# Shaping a Minibinder Against General Stress Protein 26

The target was general stress protein 26 from Planococcaceae, or possibly one domain of it. The site lay across several strands and their neighboring helices and loops, a surface of mixed nonpolar, polar and charged residues.

Target sequence: METLKEKVLSIIKDHKIGTMATLNGRHPYVRYMTFTNEDFTLYATTTEDSQKVYDLNENPYTHILLGYTKEDLDAPYLEITAKLSEVKDDTLKLKITNFFKDIFTSEDGDMVTLQFDPIRIKLMNDGEPQELKL

Starting minibinder, 64 residues: NLDKLFSMEEAEDYVYEVARELGMSEETEKEIWFAVVGRSFIVSEGPEQLITLREIEKIIKKFQ

A model of the two together, with the target as the first chain:
Amino acid sequence: METLKEKVLSIIKDHKIGTMATLNGRHPYVRYMTFTNEDFTLYATTTEDSQKVYDLNENPYTHILLGYTKEDLDAPYLEITAKLSEVKDDTLKLKITNFFKDIFTSEDGDMVTLQFDPIRIKLMNDGEPQELKL
Amino acid sequence: NLDKLFSMEEAEDYVYEVARELGMSEETEKEIWFAVVGRSFIVSEGPEQLITLREIEKIIKKFQ
């Protein structure tokens, strides 16, 4: 029998596309993002001058949906509340940027690497909602 | 026409056809598609998720 922790890690590992919410003042915005992970920590790379980076600098709390697909209405998915920070370590930054290398080009300008530290993870669509204790 | 805009369904079909023509594995096709989808999140503006042929071709070239 797979534990809750194992189910959550499997979803994070197997599903690299999710949503990410930001606030611009009172106005919420949501977009799809590509993610990579180390254990429960999520990472993304995006352009430095994007609206989402500005909004996250003003409010570093986000919510992420991960795992659901249109091909499987019964698929379990995750609701992740996370706090964002910018990765400053050059070695980690290079590793994460390299994971996303096929998405970006030199013409995209300066990149920023984002770290998402989970505050709360819930497993959804697998019976009653289940909160993972980190 | 490299400026032609593809819907994501059209892009998926295009990537499939090109991968078959170039003899690429199913795994490589999936990697290209993941990159195309990820790129579309970066370059799309407005209400529809669209990507140019130019963007798709740049990605495919990385796997050749």

All structures and binding effects were computed, not measured. Each trial made one mutation in the working design, the best variant up to that point.

## The face of the second helix

The first trial, G38P, replaced a binder glycine that only grazed target Thr34 and Ile103. With proline in place, binding was expected to decrease relative to the start, and glycine stayed. No reliable pose emerged. Proline adds bulk and lacks a backbone NH, so it may have crowded the interface or distorted the helix.

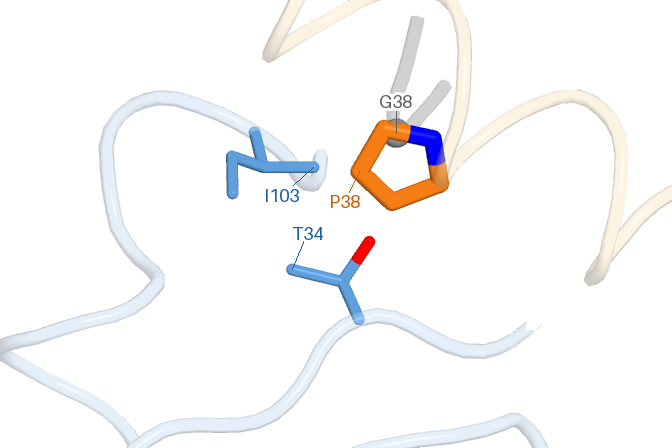
G38P near target Thr34 and Ile103, with the old side chain in gray, the new one in orange and target residues in blue. These views use one predicted model apiece and draw its polar contacts as dashes; the description keeps to bonds found in a majority of the models.

F34N exchanged a ring that rested against target Lys16 and Thr34 for a small amide. The mutation pushed predicted binding downward and was dropped. The variant's placement was uncertain, but asparagine probably could not reproduce the ring's nonpolar fit.

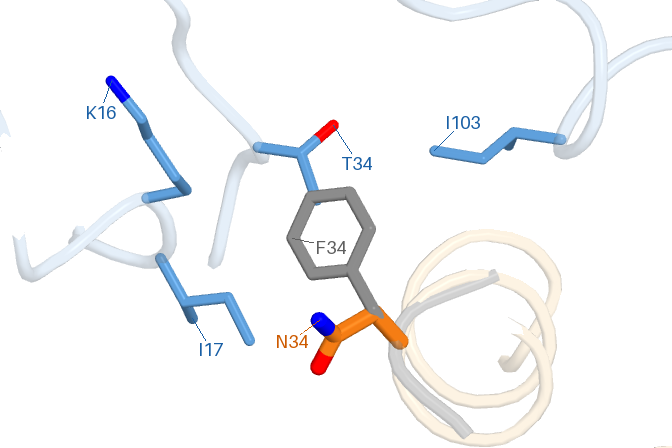
F34N laid onto the earlier pose, with target Lys16, Ile17, Thr34 and Ile103.

I42L moved the branch point of a side chain touching target Phe104. Against the working design, predicted binding was about equivalent, and isoleucine remained. Similar size and hydrophobicity may explain the tie, although there was no dependable pose to inspect.

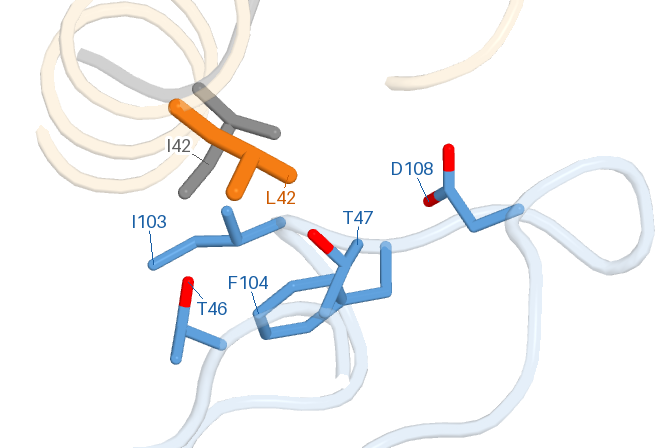
I42L among target Thr46, Thr47, Ile103, Phe104 and Asp108.

V37S put a small hydroxyl side chain where valine had met target Ile17. Once serine was introduced, binding was expected to fall, so valine was kept. The binder could not be placed with confidence, but serine was presumably a poor partner for the target's hydrocarbon side chain.

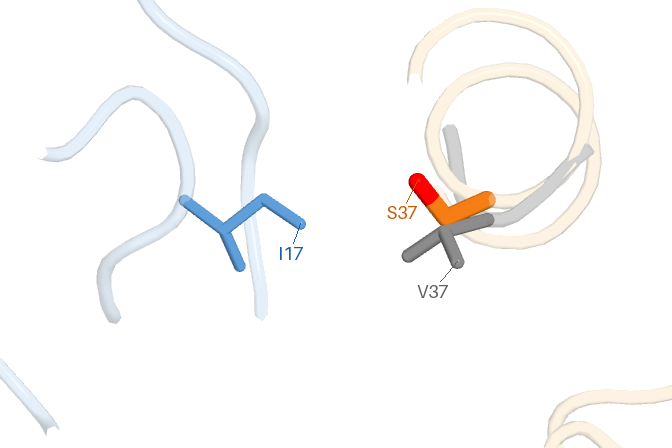
V37S beside target Ile17.

R39L removed an arginine that lay against target Ile103, hydrogen-bonded to its backbone and formed a salt bridge with target Asp108. This drove modelled binding down, and arginine stayed. The geometry was unresolved, though leucine's inability to make either polar interaction was a plausible cause.

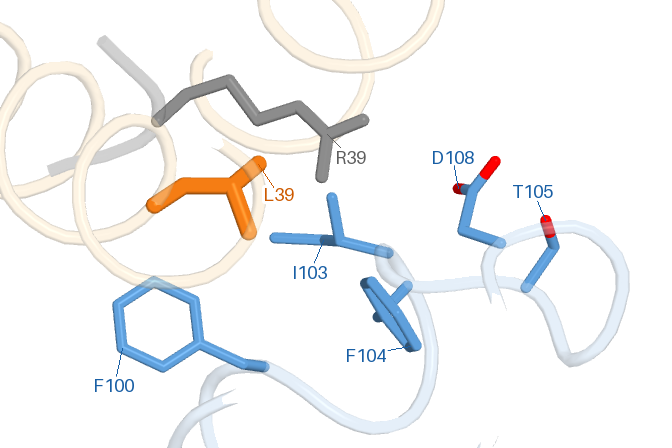
R39L with target Ile103, Phe104 and Asp108.

A35Q lengthened a residue that touched target Asp102. Compared with the working design, the variant was predicted to bind better, and it was carried forward. Binder Gln35 now leaned on target Ile103, and the pose shifted. Binder Met8 reached target Tyr32, binder Trp33 met target Ile17, and binder Glu12 formed a salt bridge with target Lys70, while binder Phe41 left target Ile17, Tyr32 and Thr34. The benefit may have come from this reseating as much as from the glutamine's own contact.

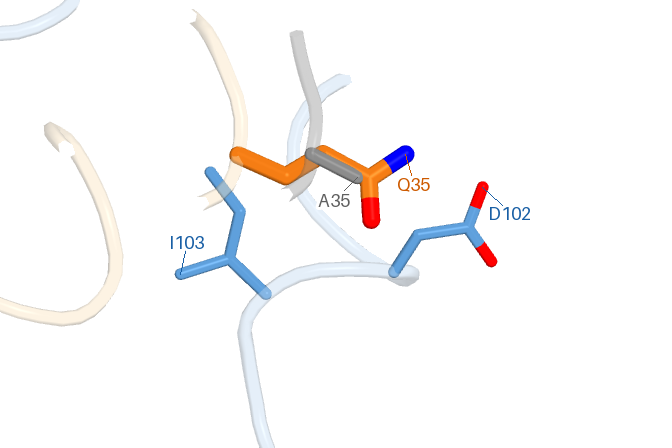
A35Q beside target Asp102 and Ile103.

## The flanking positions and the loop

In the binder's first helix, E12L replaced the glutamate paired with target Lys70. With leucine there, binding was expected to decrease sharply, and the mutation was rejected. No trustworthy pose resulted, and the charge pair may have been helping to hold the binder's orientation at this stage.

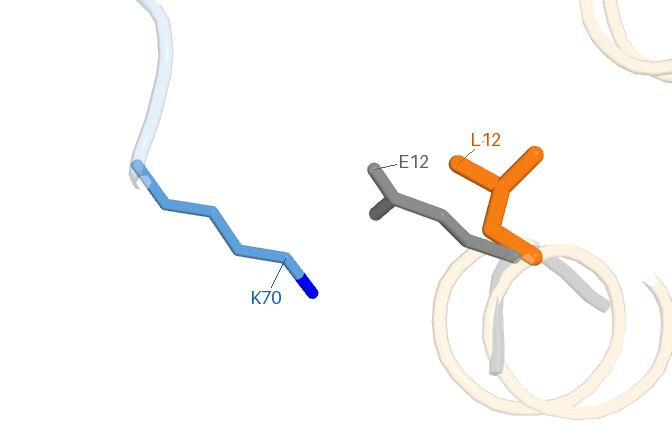
E12L laid onto the earlier pose, with target Lys70.

P47Q altered the loop after the second helix, where proline contacted target Tyr29. It moved predicted binding essentially nowhere, and proline stayed. In a shifted pose, the glutamine kept that contact, touched target Val53, and hydrogen-bonded to target Arg31 and the Val53 backbone. However, binder Phe34 lost target Phe99, and binder Phe41 lost target Met20 and Arg31. Gains and losses apparently cancelled.

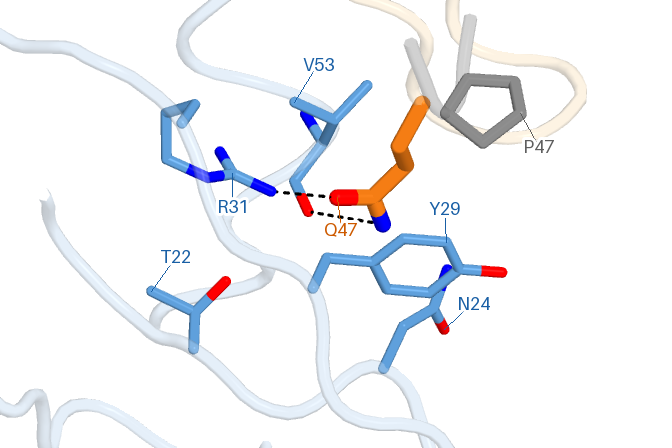
P47Q with target Tyr29, Arg31 and Val53.

E26K reversed the charge of a second-helix residue that had no persistent target contact. The computed comparison favored the variant, which became the working design. Lys26 made no lasting contact either. Elsewhere, binder Ile42 gained target Met111, binder Glu45 engaged target Ser50 and the Gln51 backbone, and binder Trp33 lost target Ile17. Direct contacts did not explain the result; a longer-range electrostatic effect was one possibility.

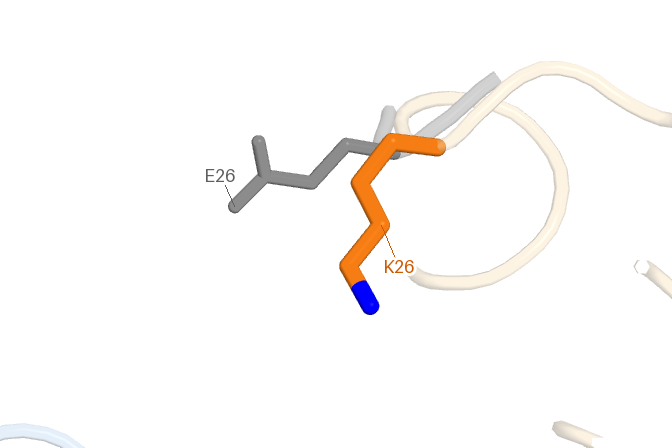
E26K, with no target residue close enough to be drawn.

E45K reversed another charge, at the loop glutamate that touched target Ser50 and hydrogen-bonded to the Gln51 backbone. Once lysine was installed, binding was expected to increase greatly, and the mutation joined A35Q+E26K. Binder Lys45 lay along target Thr47 and Asp49, formed a salt bridge with that aspartate, and shared a backbone-to-backbone hydrogen bond with target Gln51. Placing a positive charge beside the acidic residue probably secured the loop. Binder Phe41 and Ile42 also adjusted their contacts, and the bridge from binder Glu12 to target Lys70 disappeared, suggesting that this arrangement could do without it.

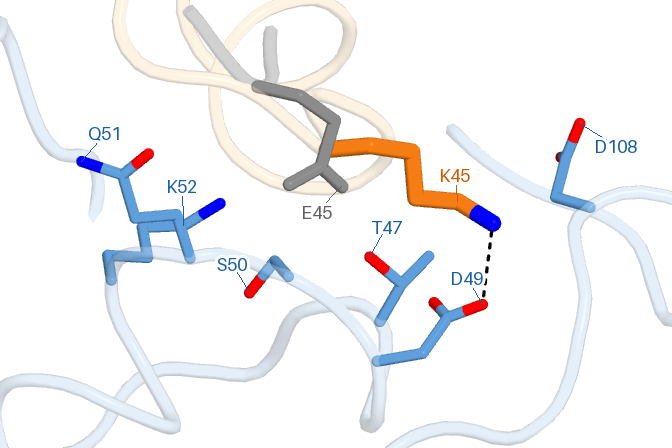
E45K among target Thr47, Asp49, Ser50 and Gln51.

Next door, S44K replaced a serine whose backbone hydrogen-bonded to target Lys52. The mutation pushed predicted binding steeply downward and was discarded. The new lysine found no stable partner, the pose moved, and binder Phe41 came away from target Met20, Arg31 and Met33. A long, positive side chain may have been hard to accommodate near the target's own lysine.

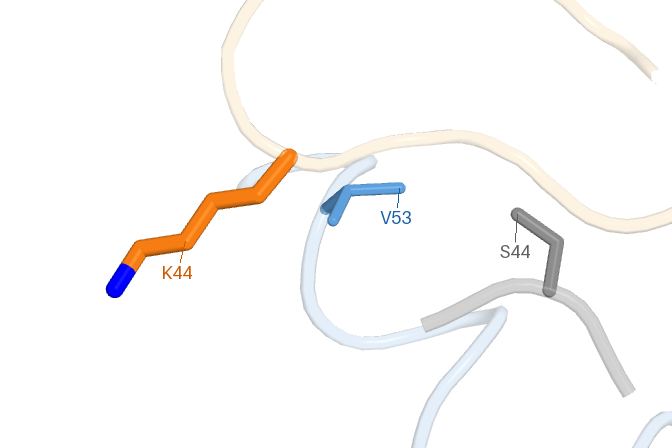
S44K near target Val53, with the old binder laid onto the new pose.

Q49Y changed a loop glutamine that nestled against target Arg31 and Tyr32 and hydrogen-bonded to the latter's backbone. Relative to the working design, the prediction was far worse, so glutamine remained. No convincing pose was obtained. A rigid ring probably could not mimic the slender amide's approach to the strand.

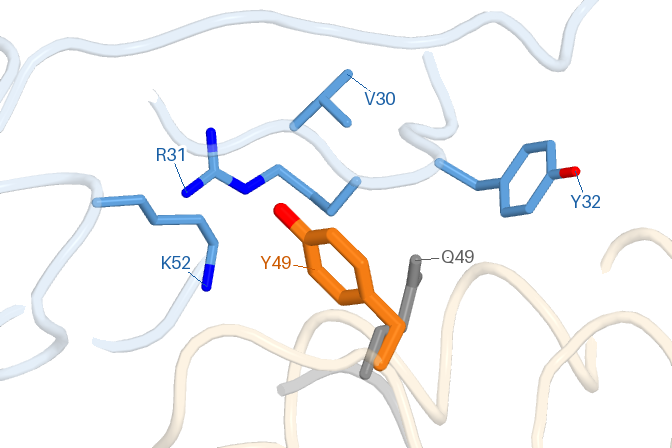
Q49Y laid onto the earlier pose, with target Val30, Arg31, Tyr32 and Lys52.

## The central helix contacts

F41N removed a ring from a residue that by now contacted target Met20, Arg31, Met33, Ala44 and Lys52, with backbone hydrogen bonds to target Thr46 and Lys52. With asparagine substituted, binding was expected to stay about level, and phenylalanine was retained. Asparagine preserved both hydrogen bonds and the Met33 and Lys52 contacts, and added a hydrogen bond to the target Tyr32 backbone. Binder Glu12 also regained target Lys70. These polar gains may have offset the lost packing.

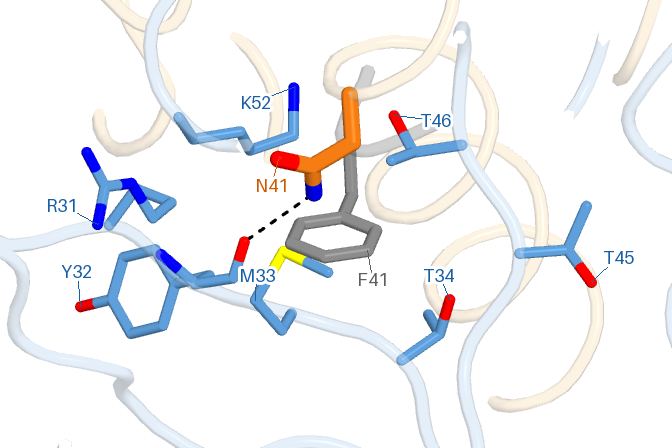
F41N with target Arg31, Tyr32, Met33, Thr46 and Lys52.

G38E added an acidic side chain where glycine lightly brushed target Thr34 and Ile103. It sent modelled binding downward and was not kept. The glutamate pressed against target Thr34, Phe100 and Ile103, while binder Phe34 lost its contact with Ile103. Together with the proline result, this suggested little tolerance for bulk, and the largely nonpolar surroundings probably penalized charge as well.

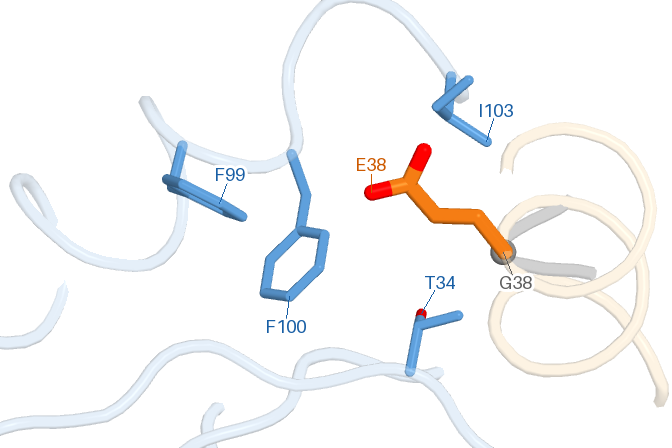
G38E among target Thr34, Phe99, Phe100 and Ile103.

F34Y added a hydroxyl to a ring now surrounded by target Lys16, Ile17, Thr34, Phe99, Phe100 and Ile103. Set against the working design, the variant was predicted to bind far worse and was dropped. Tyrosine lost both target phenylalanines, the pose shifted, and binder Phe41 parted from target Met20, Arg31 and Met33. As with asparagine, a polar group seemed ill suited to this pocket.

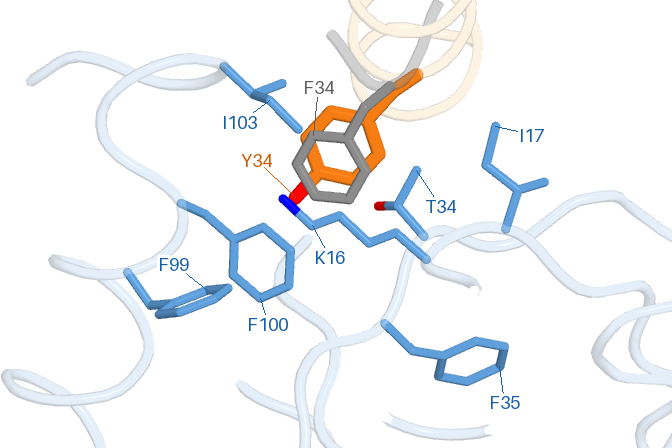
F34Y with target Lys16, Ile17, Thr34, Phe99, Phe100 and Ile103.

R39Q substituted a neutral amide for the arginine that engaged target Ile103 and Asp108. The change lowered predicted binding, and arginine stayed. Glutamine instead touched target Phe104 and hydrogen-bonded to the side chain and backbone of target Thr105, while binder Val43 lost target Asp108. Since neither leucine nor glutamine matched arginine, its charge and reach probably mattered.

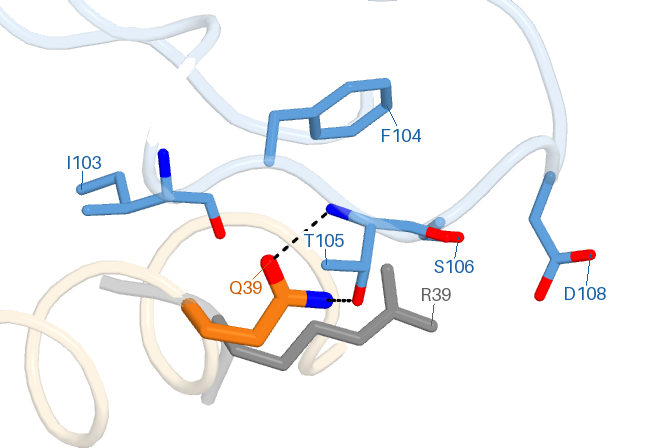
R39Q with target Ile103, Phe104, Thr105 and Asp108.

## The interface as a whole

The best design overall was E26K+A35Q+E45K. It was predicted to bind far better than the start, with a confidently modelled interface.

Final sequence: NLDKLFSMEEAEDYVYEVARELGMSKETEKEIWFQVVGRSFIVSKGPEQLITLREIEKIIKKFQ

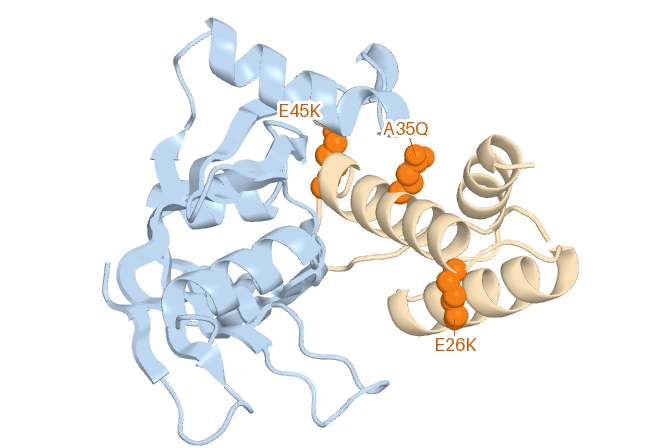
The final complex, with the target in pale blue, the binder in pale orange and side chains that differ from the start as orange spheres.

The predictions favored a binder helix with a nonpolar center: Phe34 against target Phe99, Phe100 and Ile103, Val37 against target Ile17, and an aliphatic residue at position 42 near target Phe104. Binder position 38 did best as glycine and position 35 as glutamine. Around this center, they favored binder Arg39 and Lys45 opposite target Asp108 and Asp49, respectively, and binder Gln49 at the target Tyr32 backbone. Lysine was preferred at binder position 26 despite making no steady contact, while positions 41 and 47 tolerated the amides tried.

The binder changes to avoid, by these predictions, were polar groups at 34 or 37, added bulk at 38, loss of charge at 39, leucine at 12, lysine at 44 and tyrosine at 49.